Q: The target is the putative ribosomal N-acetyltransferase YdaF from Gammaproteobacteria: MLLAESIELKLLNLNHKNELFALVDSNREHLREWLPWVDATQSPADSESFLESAINQYQSGQGPQYAIFSGSVLCGVCGFHPFDLANRTGSLGYWLGQSYSGKGIMALAVRALVEQGFREYGLNRIEIACATGNTKSRVIPERLGFKLEGVFREREYVNGRYLDQAIYSMLASEF

The starting minibinder is: MTLEEIKKEFRKEYLKSYFENGGKLAEEIGKLFEEFREASNKGEDDPEIYKEFLNKIIKLREEAEKR

A model of the two together, with the target as the first chain:
């Protein structure tokens, strides 16, 4: 999925294993602040475990996950967590390597996924949950016009601390 | 299984529980991983200790699937 002159989304597959691991490994301190899985990613085989889950999710109709490419360089991941198909609801997750942050890349990617979720997958509701202190992550739903529905107190345990989560949503009728 | 294979299987179970559970980690699994990391960082090399970690995380994941 080509989003701009040099920004492309490619469905996650096993060929991404080494590039994905290298990106995680070179961004550990940046990513582990908000993401509990970073410390468990110790080799390309660990990234392969994530890729297998993403492939199985897509093949079972539970939603896509994408590698984000800037030119020929894998610079991040964005996609849906497994759909809640009974309620036509999707939830988005995303991250970028630190040097790619603040360049509008993730806003482009998330906008494309929102359109895909409503138009291709027939979702009624798309959610984004962000730790309240993760201001860079929160900017994305805010720029895209998501509604802040509230804060779930101490919703997630991450690296020895409990995090509050801001819950953002967009409805198909608002798209 | 070698020590490194046991550690790898533990991390695989951890990552599965995170990614397949809507991008959230159960608190018990997160705390178990911290214990696993602490043992590994201190140089613990008894495979039976890591087998215990592996058995515990498999049990926690299976219990979560039944809920």
């Amino acid at each position: 999925m080509l989003l701009a002159e040099s920004i492309e989304l490619k469905l996650l597959n096993l060929n991404h294993k080494n590039e994905l691991f290298a990106l995680v490994d070179s961004n550990r301190e940046h990513l582990r602040e908000w993401l509990p899985w970073v410390d468990a990613t110790q080799s390309p085989a660990d990234s392969e475990s994530f890729l297998e889950s993403a492939i199985n999710q897509y093949q079972s109709g539970q939603g896509p996950q994408y590698a984000i490419f800037s030119g020929s360089v894998l610079c991040g991941v964005c996609g849906f967590h497994p759909f809640d198909l009974a309620n036509r609801t999707g939830s988005l997750g995303y991250w970028l390597g630190q040097s790619y942050s603040g360049k509008g890349i993730m806003a482009l990617a998330v906008r494309a996924l929102v359109e895909q979720g409503f138009r291709e997958y027939g979702l009624n509701r798309i959610e984004i949950a962000c730790a309240t202190g993760n201001t860079k992550s929160r900017v994305i739903p805010e720029r895209l016009g998501f509604k802040l529905e509230g804060v779930f107190r101490e919703r997630e345990y991450v690296n020895g601390r409990y995090l509050d989560q801001a819950i953002y949503s967009m409805l198909a009728s608002e798209f | 299984m070698t020590l490194e294979e046991i550690k790898k299987e533990f991390r695989k179970e951890y990552l599965k529980s995170y990614f397949e559970n809507g991008g959230k980690l159960a608190e018990e699994i997160g705390k178990l991983f911290e214990e696993f990391r602490e043992a590994s960082n201190k140089g613990e090399d008894d495979p039976e200790i890591y087998k215990e970690f592996l058995n515990k995380i498999i049990k926690l994941r299976e219990e979560a699937e039944k809920r």

A: All structures and binding outcomes here are computed predictions, not measurements.

Q: The binder's R11 touches target A40 and Q42 and salt-bridges D46, while its E20 and E27 hydrogen-bond to target S53 and Y162, respectively. What would you expect R11T, E20Y and E27M to do to binding?

A: Probably weaken it greatly. T11 keeps only A40, Y20 meets target P82, and M27 lies against target R155 through Y157 and Y162. The new packing apparently cannot replace the lost salt bridge and hydrogen bonds.

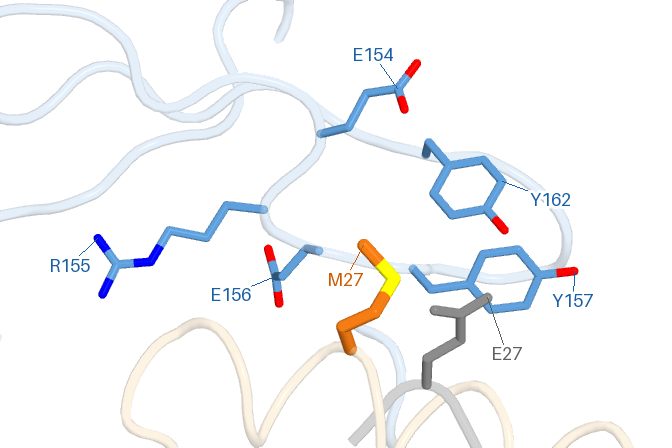
E27M is shown near target R155, E156, Y157 and Y162, with the old side chain gray, the new orange and the target blue. Each close-up shows one of several predicted models, with close polar atoms joined by dashes; the text goes by what most predictions agree on, which may be fewer bonds.

Q: Binder K8 touches target A45, K31 touches target Y157, and F33 rests on target D39 and A40. How do K8Q, K31R and F33E alter the interaction?

A: It is predicted to diminish. R31 keeps Y157, but Q8 and E33 only graze the target. Replacing a ring with a carboxylate beside acidic D39 may contribute.

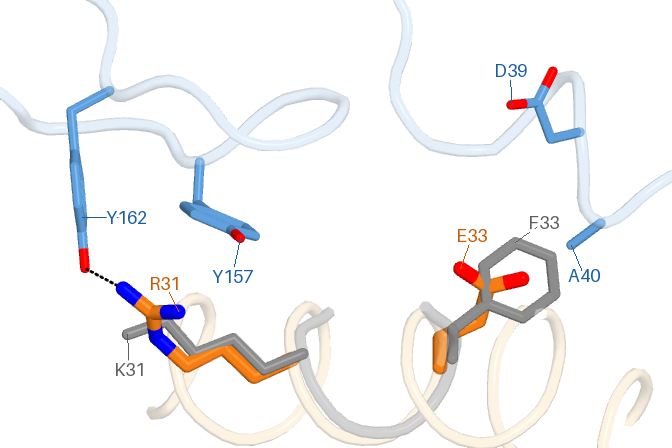
K31R and F33E are shown with target D39, A40, Y157 and Y162.

Q: E27, in the binder's second helix, touches target Y157 as well as bonding to Y162. Is the E27P design predicted to bind more weakly or more strongly?

A: More strongly, most likely, so this becomes the parent for further mutations. Proline loses the hydrogen bond but touches both tyrosines, and binder Y14 and E20 gain packing on target P36 and S53. Its compact, nonpolar ring may suit the aromatic patch.

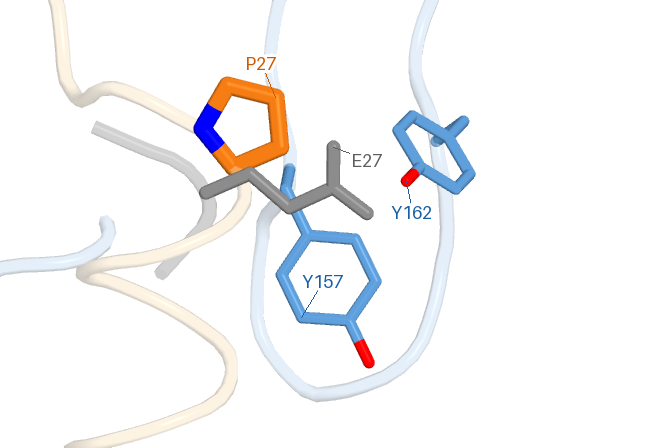
E27P is shown with target Y157 and Y162.

Q: K16, in the binder's first helix, only brushes target S53. What do you expect of K16E?

A: Probably no real change in binding, and the parent stays. E16 makes no lasting target contact, which may explain why reversing the charge matters little.

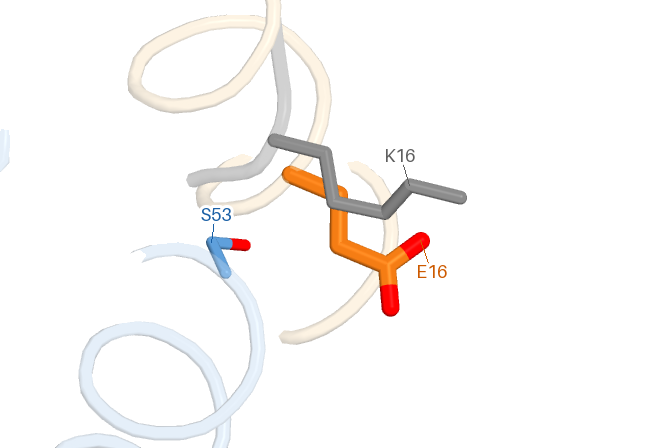
K16E is shown with target S53.

Q: Binder K31 now touches target Y157 and Y162, hydrogen-bonding to the latter. How does K31I alter the interaction?

A: The modelled interaction is essentially unaltered, so K31 stays. Isoleucine touches only Y157, suggesting that the bond to Y162 is dispensable.

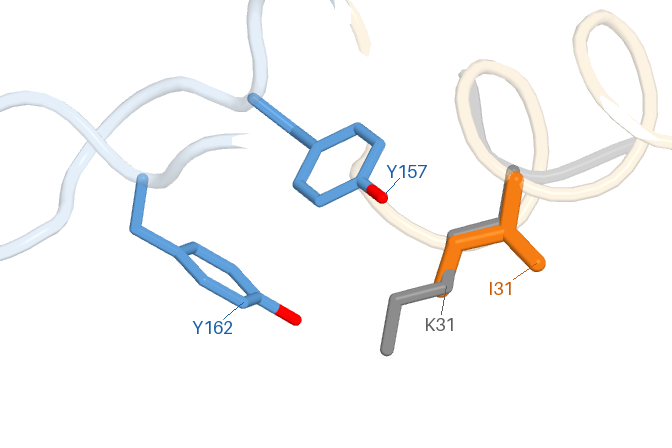
K31I is shown with target Y157 and Y162.

Q: Binder Y14 bonds to target P36's backbone, G22 skims target H81 and P82, and P27 touches target Y157 and Y162. Is a design with Y14F, G22A and P27E expected to bind more weakly than the parent, or more strongly?

A: Much more weakly, most likely. F14 touches only target A40, A22 remains marginal, and E27 bonds to target Y162 but leaves Y157. Binder E20 also loses target S53. Undoing the helpful proline is a plausible cause, though not isolated here.

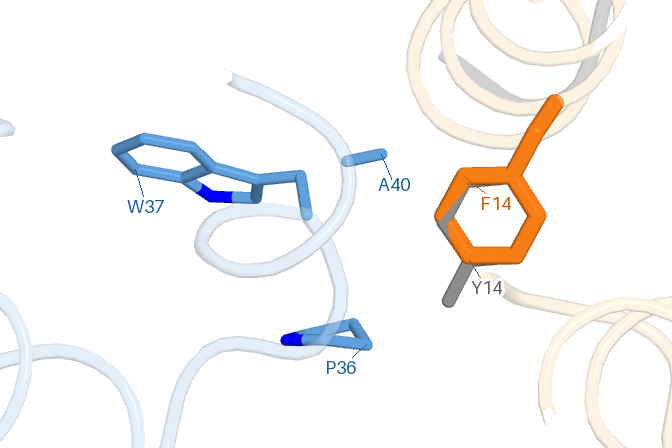
Y14F is shown with target P36, W37 and A40.

Q: Binder R11 lies along target A40 and Q42 and pairs with D46. What would R11W do to predicted binding?

A: Probably weaken it severely. No reliable bound arrangement emerges, so new contacts are unknown. Tryptophan cannot form the salt bridge and may be too bulky.

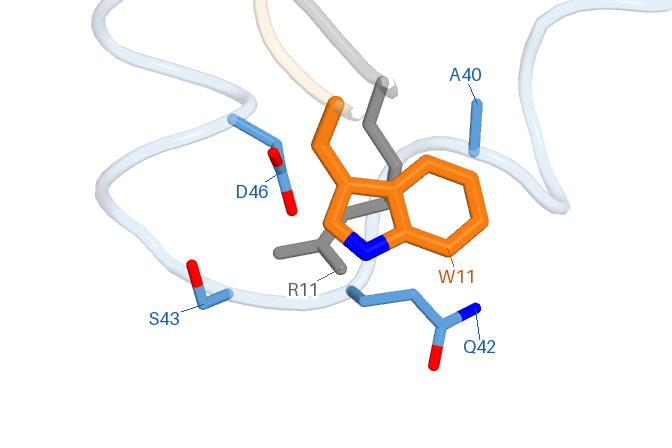
R11W is overlaid on the parent's pose beside target A40, Q42, S43 and D46.

Q: The binder's Y14, Y18 and F19 together cover target P36, W37, A40 and F50. How do Y14H, Y18F and F19L alter the interaction?

A: It is predicted to diminish sharply, and the binder cannot be placed with confidence. Trimming three neighboring aromatic side chains may spoil their fit to this nonpolar surface.

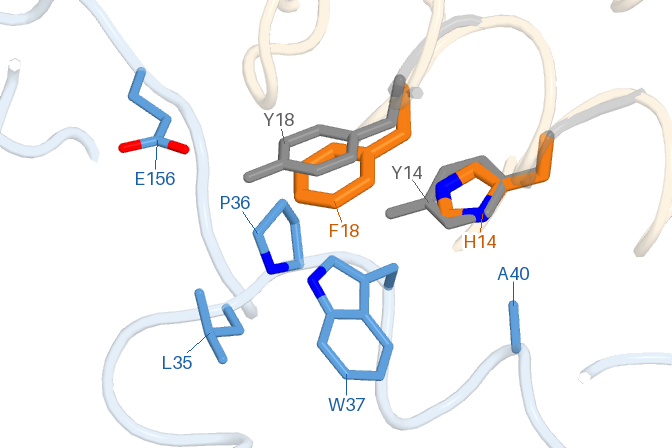
Y14H and Y18F are overlaid on the parent's pose near target P36, W37 and A40.

Q: Binder K12 grazes target S49 and E52, K31 touches target Y157 and Y162, and E34 bonds to target Y157 and G160's backbone. With K12R, K31I and E34D, would predicted binding be weaker or stronger?

A: Stronger, most likely, and this design becomes the parent. R12 hardly reaches S49, I31 rests on Y157, and D34 keeps the Y157 bond without G160. Binder P27 loses Y157. These contacts do not explain the gain. K31I alone is neutral, so the other mutations or the combination presumably matter.

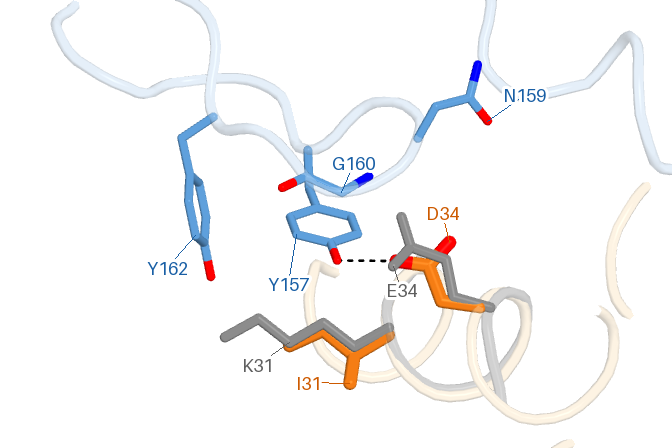
E34D and K31I are shown with target Y157, N159, G160 and Y162.

Q: Binder E20 touches and hydrogen-bonds to target S53. What is E20R expected to do to binding?

A: Probably weaken it. Arginine only skims S53, and the likely cost is losing the carboxylate that can accept the serine's hydrogen bond.

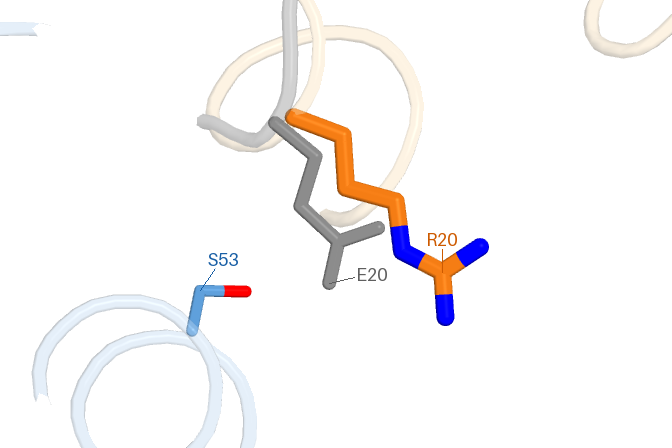
E20R is shown with target S53.

Q: L25, in the binder's loop, lightly brushes target P36 and Y157. How does L25Q alter the interaction?

A: It leaves the predicted interaction about the same and is not kept. Glutamine finds no stable partner, so this position seems to contribute little.

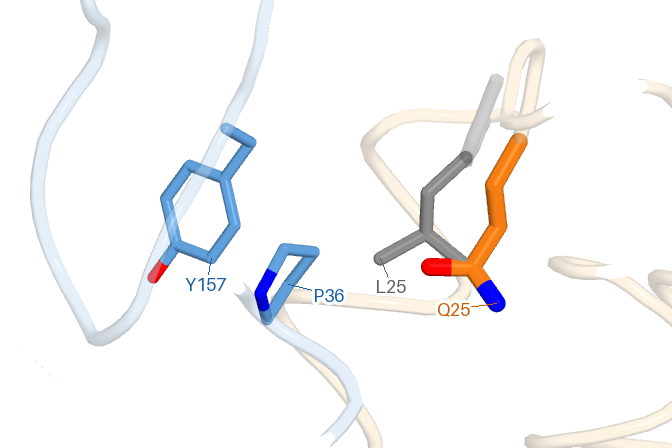
L25Q is shown with target P36 and Y157.

Q: Binder P27 touches target Y162, I31 touches target Y157, and R37 salt-bridges target D39 near the target's positive R32. Would P27E, I31K and R37Q together make the modelled binding weaker or stronger?

A: Far weaker, most likely. E27 bonds to Y162, K31 keeps Y157, and Q37 bonds to target Q42. Binder Y14 loses its packing against target P36. Losing the proline and salt bridge may outweigh any relief from R32 repulsion.

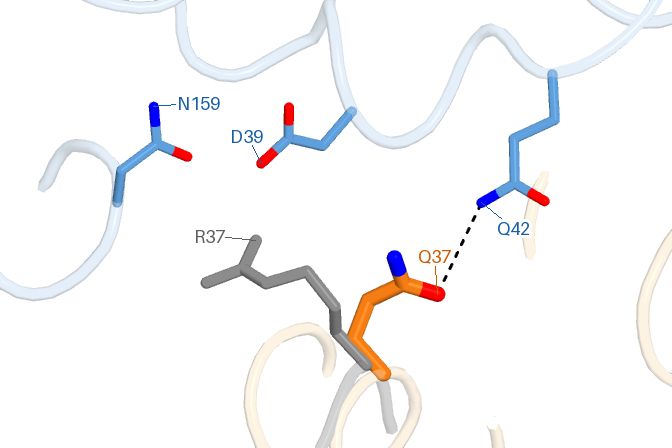
R37Q is shown with target D39, Q42 and N159.

Q: Binder Y18 sits against target P36 and W37. What would you expect Y18A to do to binding?

A: Probably weaken it. Alanine scarcely reaches W37 and misses P36, suggesting that covering these rings takes a large side chain.

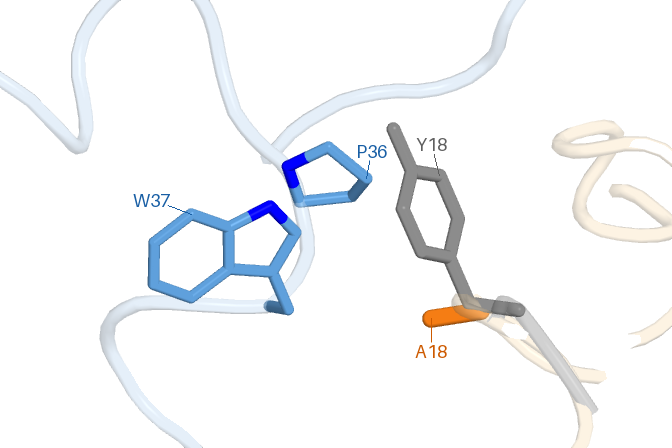
Y18A is shown with target P36 and W37.

Q: Binder Y14 touches target P36 and A40 and bonds to P36's backbone. How does Y14F alone alter the interaction?

A: The computed interaction is about unchanged, and Y14 stays. Phenylalanine keeps both packing contacts without the hydrogen bond, so the ring seems to matter more than the hydroxyl.

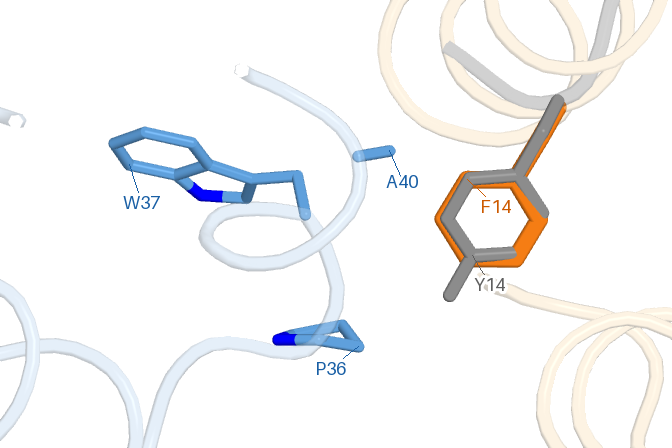
Y14F is shown with target P36, W37 and A40.

Q: Binder I31 leans on target Y157. Is the I31T design predicted to bind more weakly than the parent, or more strongly?

A: Probably neither, so I31 stays. Threonine also touches Y157, a contact that appears to tolerate varied size and polarity.

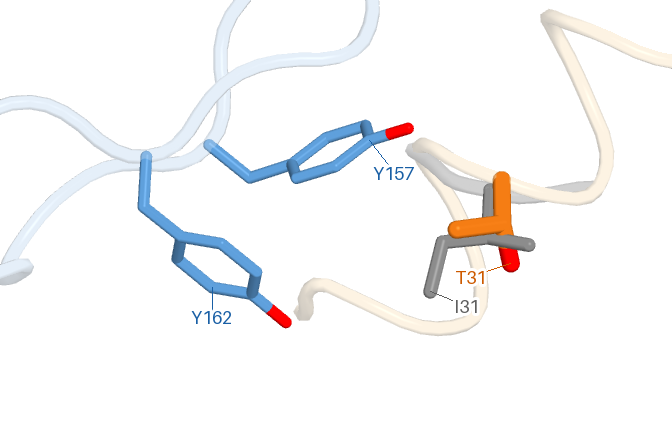
I31T is shown with target Y157 and Y162.

Q: Binder R11 pairs with target D46, while binder Y14 and Y18 cover target P36, W37 and A40. What are R11E, Y14R and Y18F expected to do to binding?

A: Probably weaken it drastically. The design has no dependable placement. E11 may repel D46, and R14 would bring charge onto a nonpolar patch, but their effects cannot be separated.

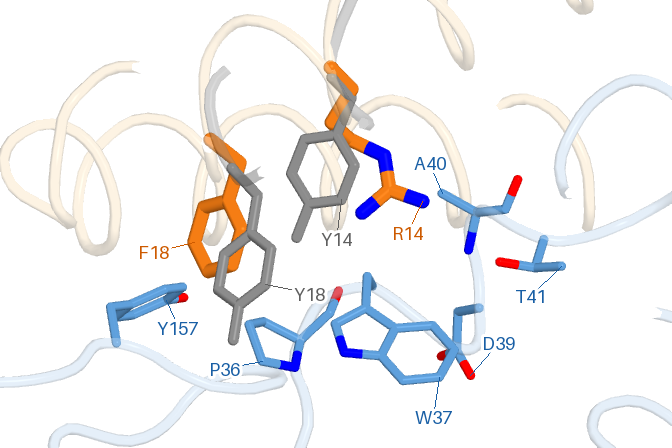
Y14R and Y18F are overlaid on the parent's pose near target P36, W37, D39 and A40.

Q: Binder R12 grazes target S49, P27 touches target Y162, and D34 bonds to target Y157. How do R12K, P27E and D34E alter the interaction?

A: It is predicted to diminish greatly. K12 still grazes S49, E27 bonds to Y162, and E34 trades Y157 for target G160's backbone. Binder Y14 again loses packing against target P36. Every design containing P27E fares much worse, which points toward the proline, though D34E may contribute.

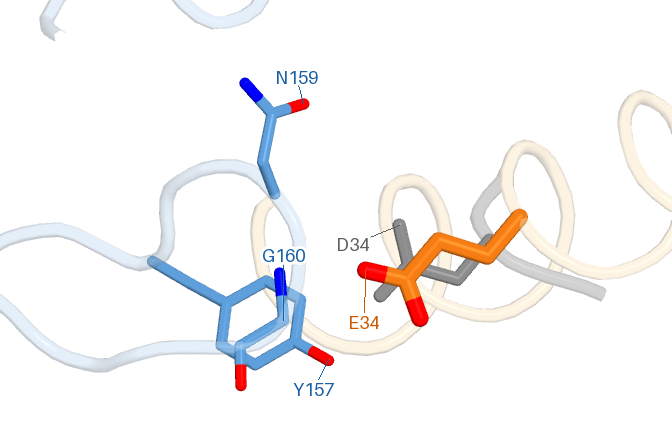
D34E is shown with target Y157, N159 and G160.

Q: Which design is best overall?

A: The one carrying K12R, E27P, K31I and E34D, which has a confidently modelled interface and is predicted to bind far better than the start: MTLEEIKKEFRREYLKSYFENGGKLAPEIGILFDEFREASNKGEDDPEIYKEFLNKIIKLREEAEKR

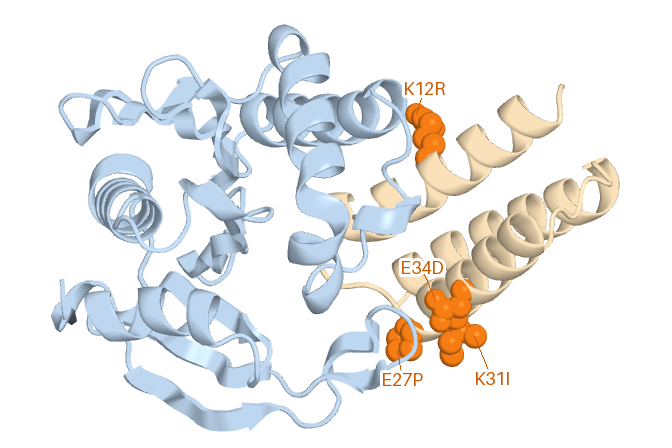
The final complex is shown with the target pale blue, the binder pale orange and side chains differing from the start as orange spheres.

Q: What does this target want from a binder?

A: On the binder's first helix, the predictions favor R11 to pair with target D46, and E20 to hydrogen-bond with target S53. Between them, large hydrophobic side chains at 14, 15, 18 and 19 cover target P36, W37, A40 and F50, with either tyrosine or phenylalanine serving at 14.

On the second helix, they favor P27 against target Y162, the only mutation that helps on its own. The best design also places F33 on target D39 and A40, D34 on target Y157, and R37 opposite target D39, though these positions change only alongside others. Binder positions 16, 25 and 31 look tolerant.

The predictions argue against tryptophan at 11, alanine at 18, arginine at 20 and glutamate at 27. Less certainly, they disfavor placing acidic side chains beside target D39 or D46.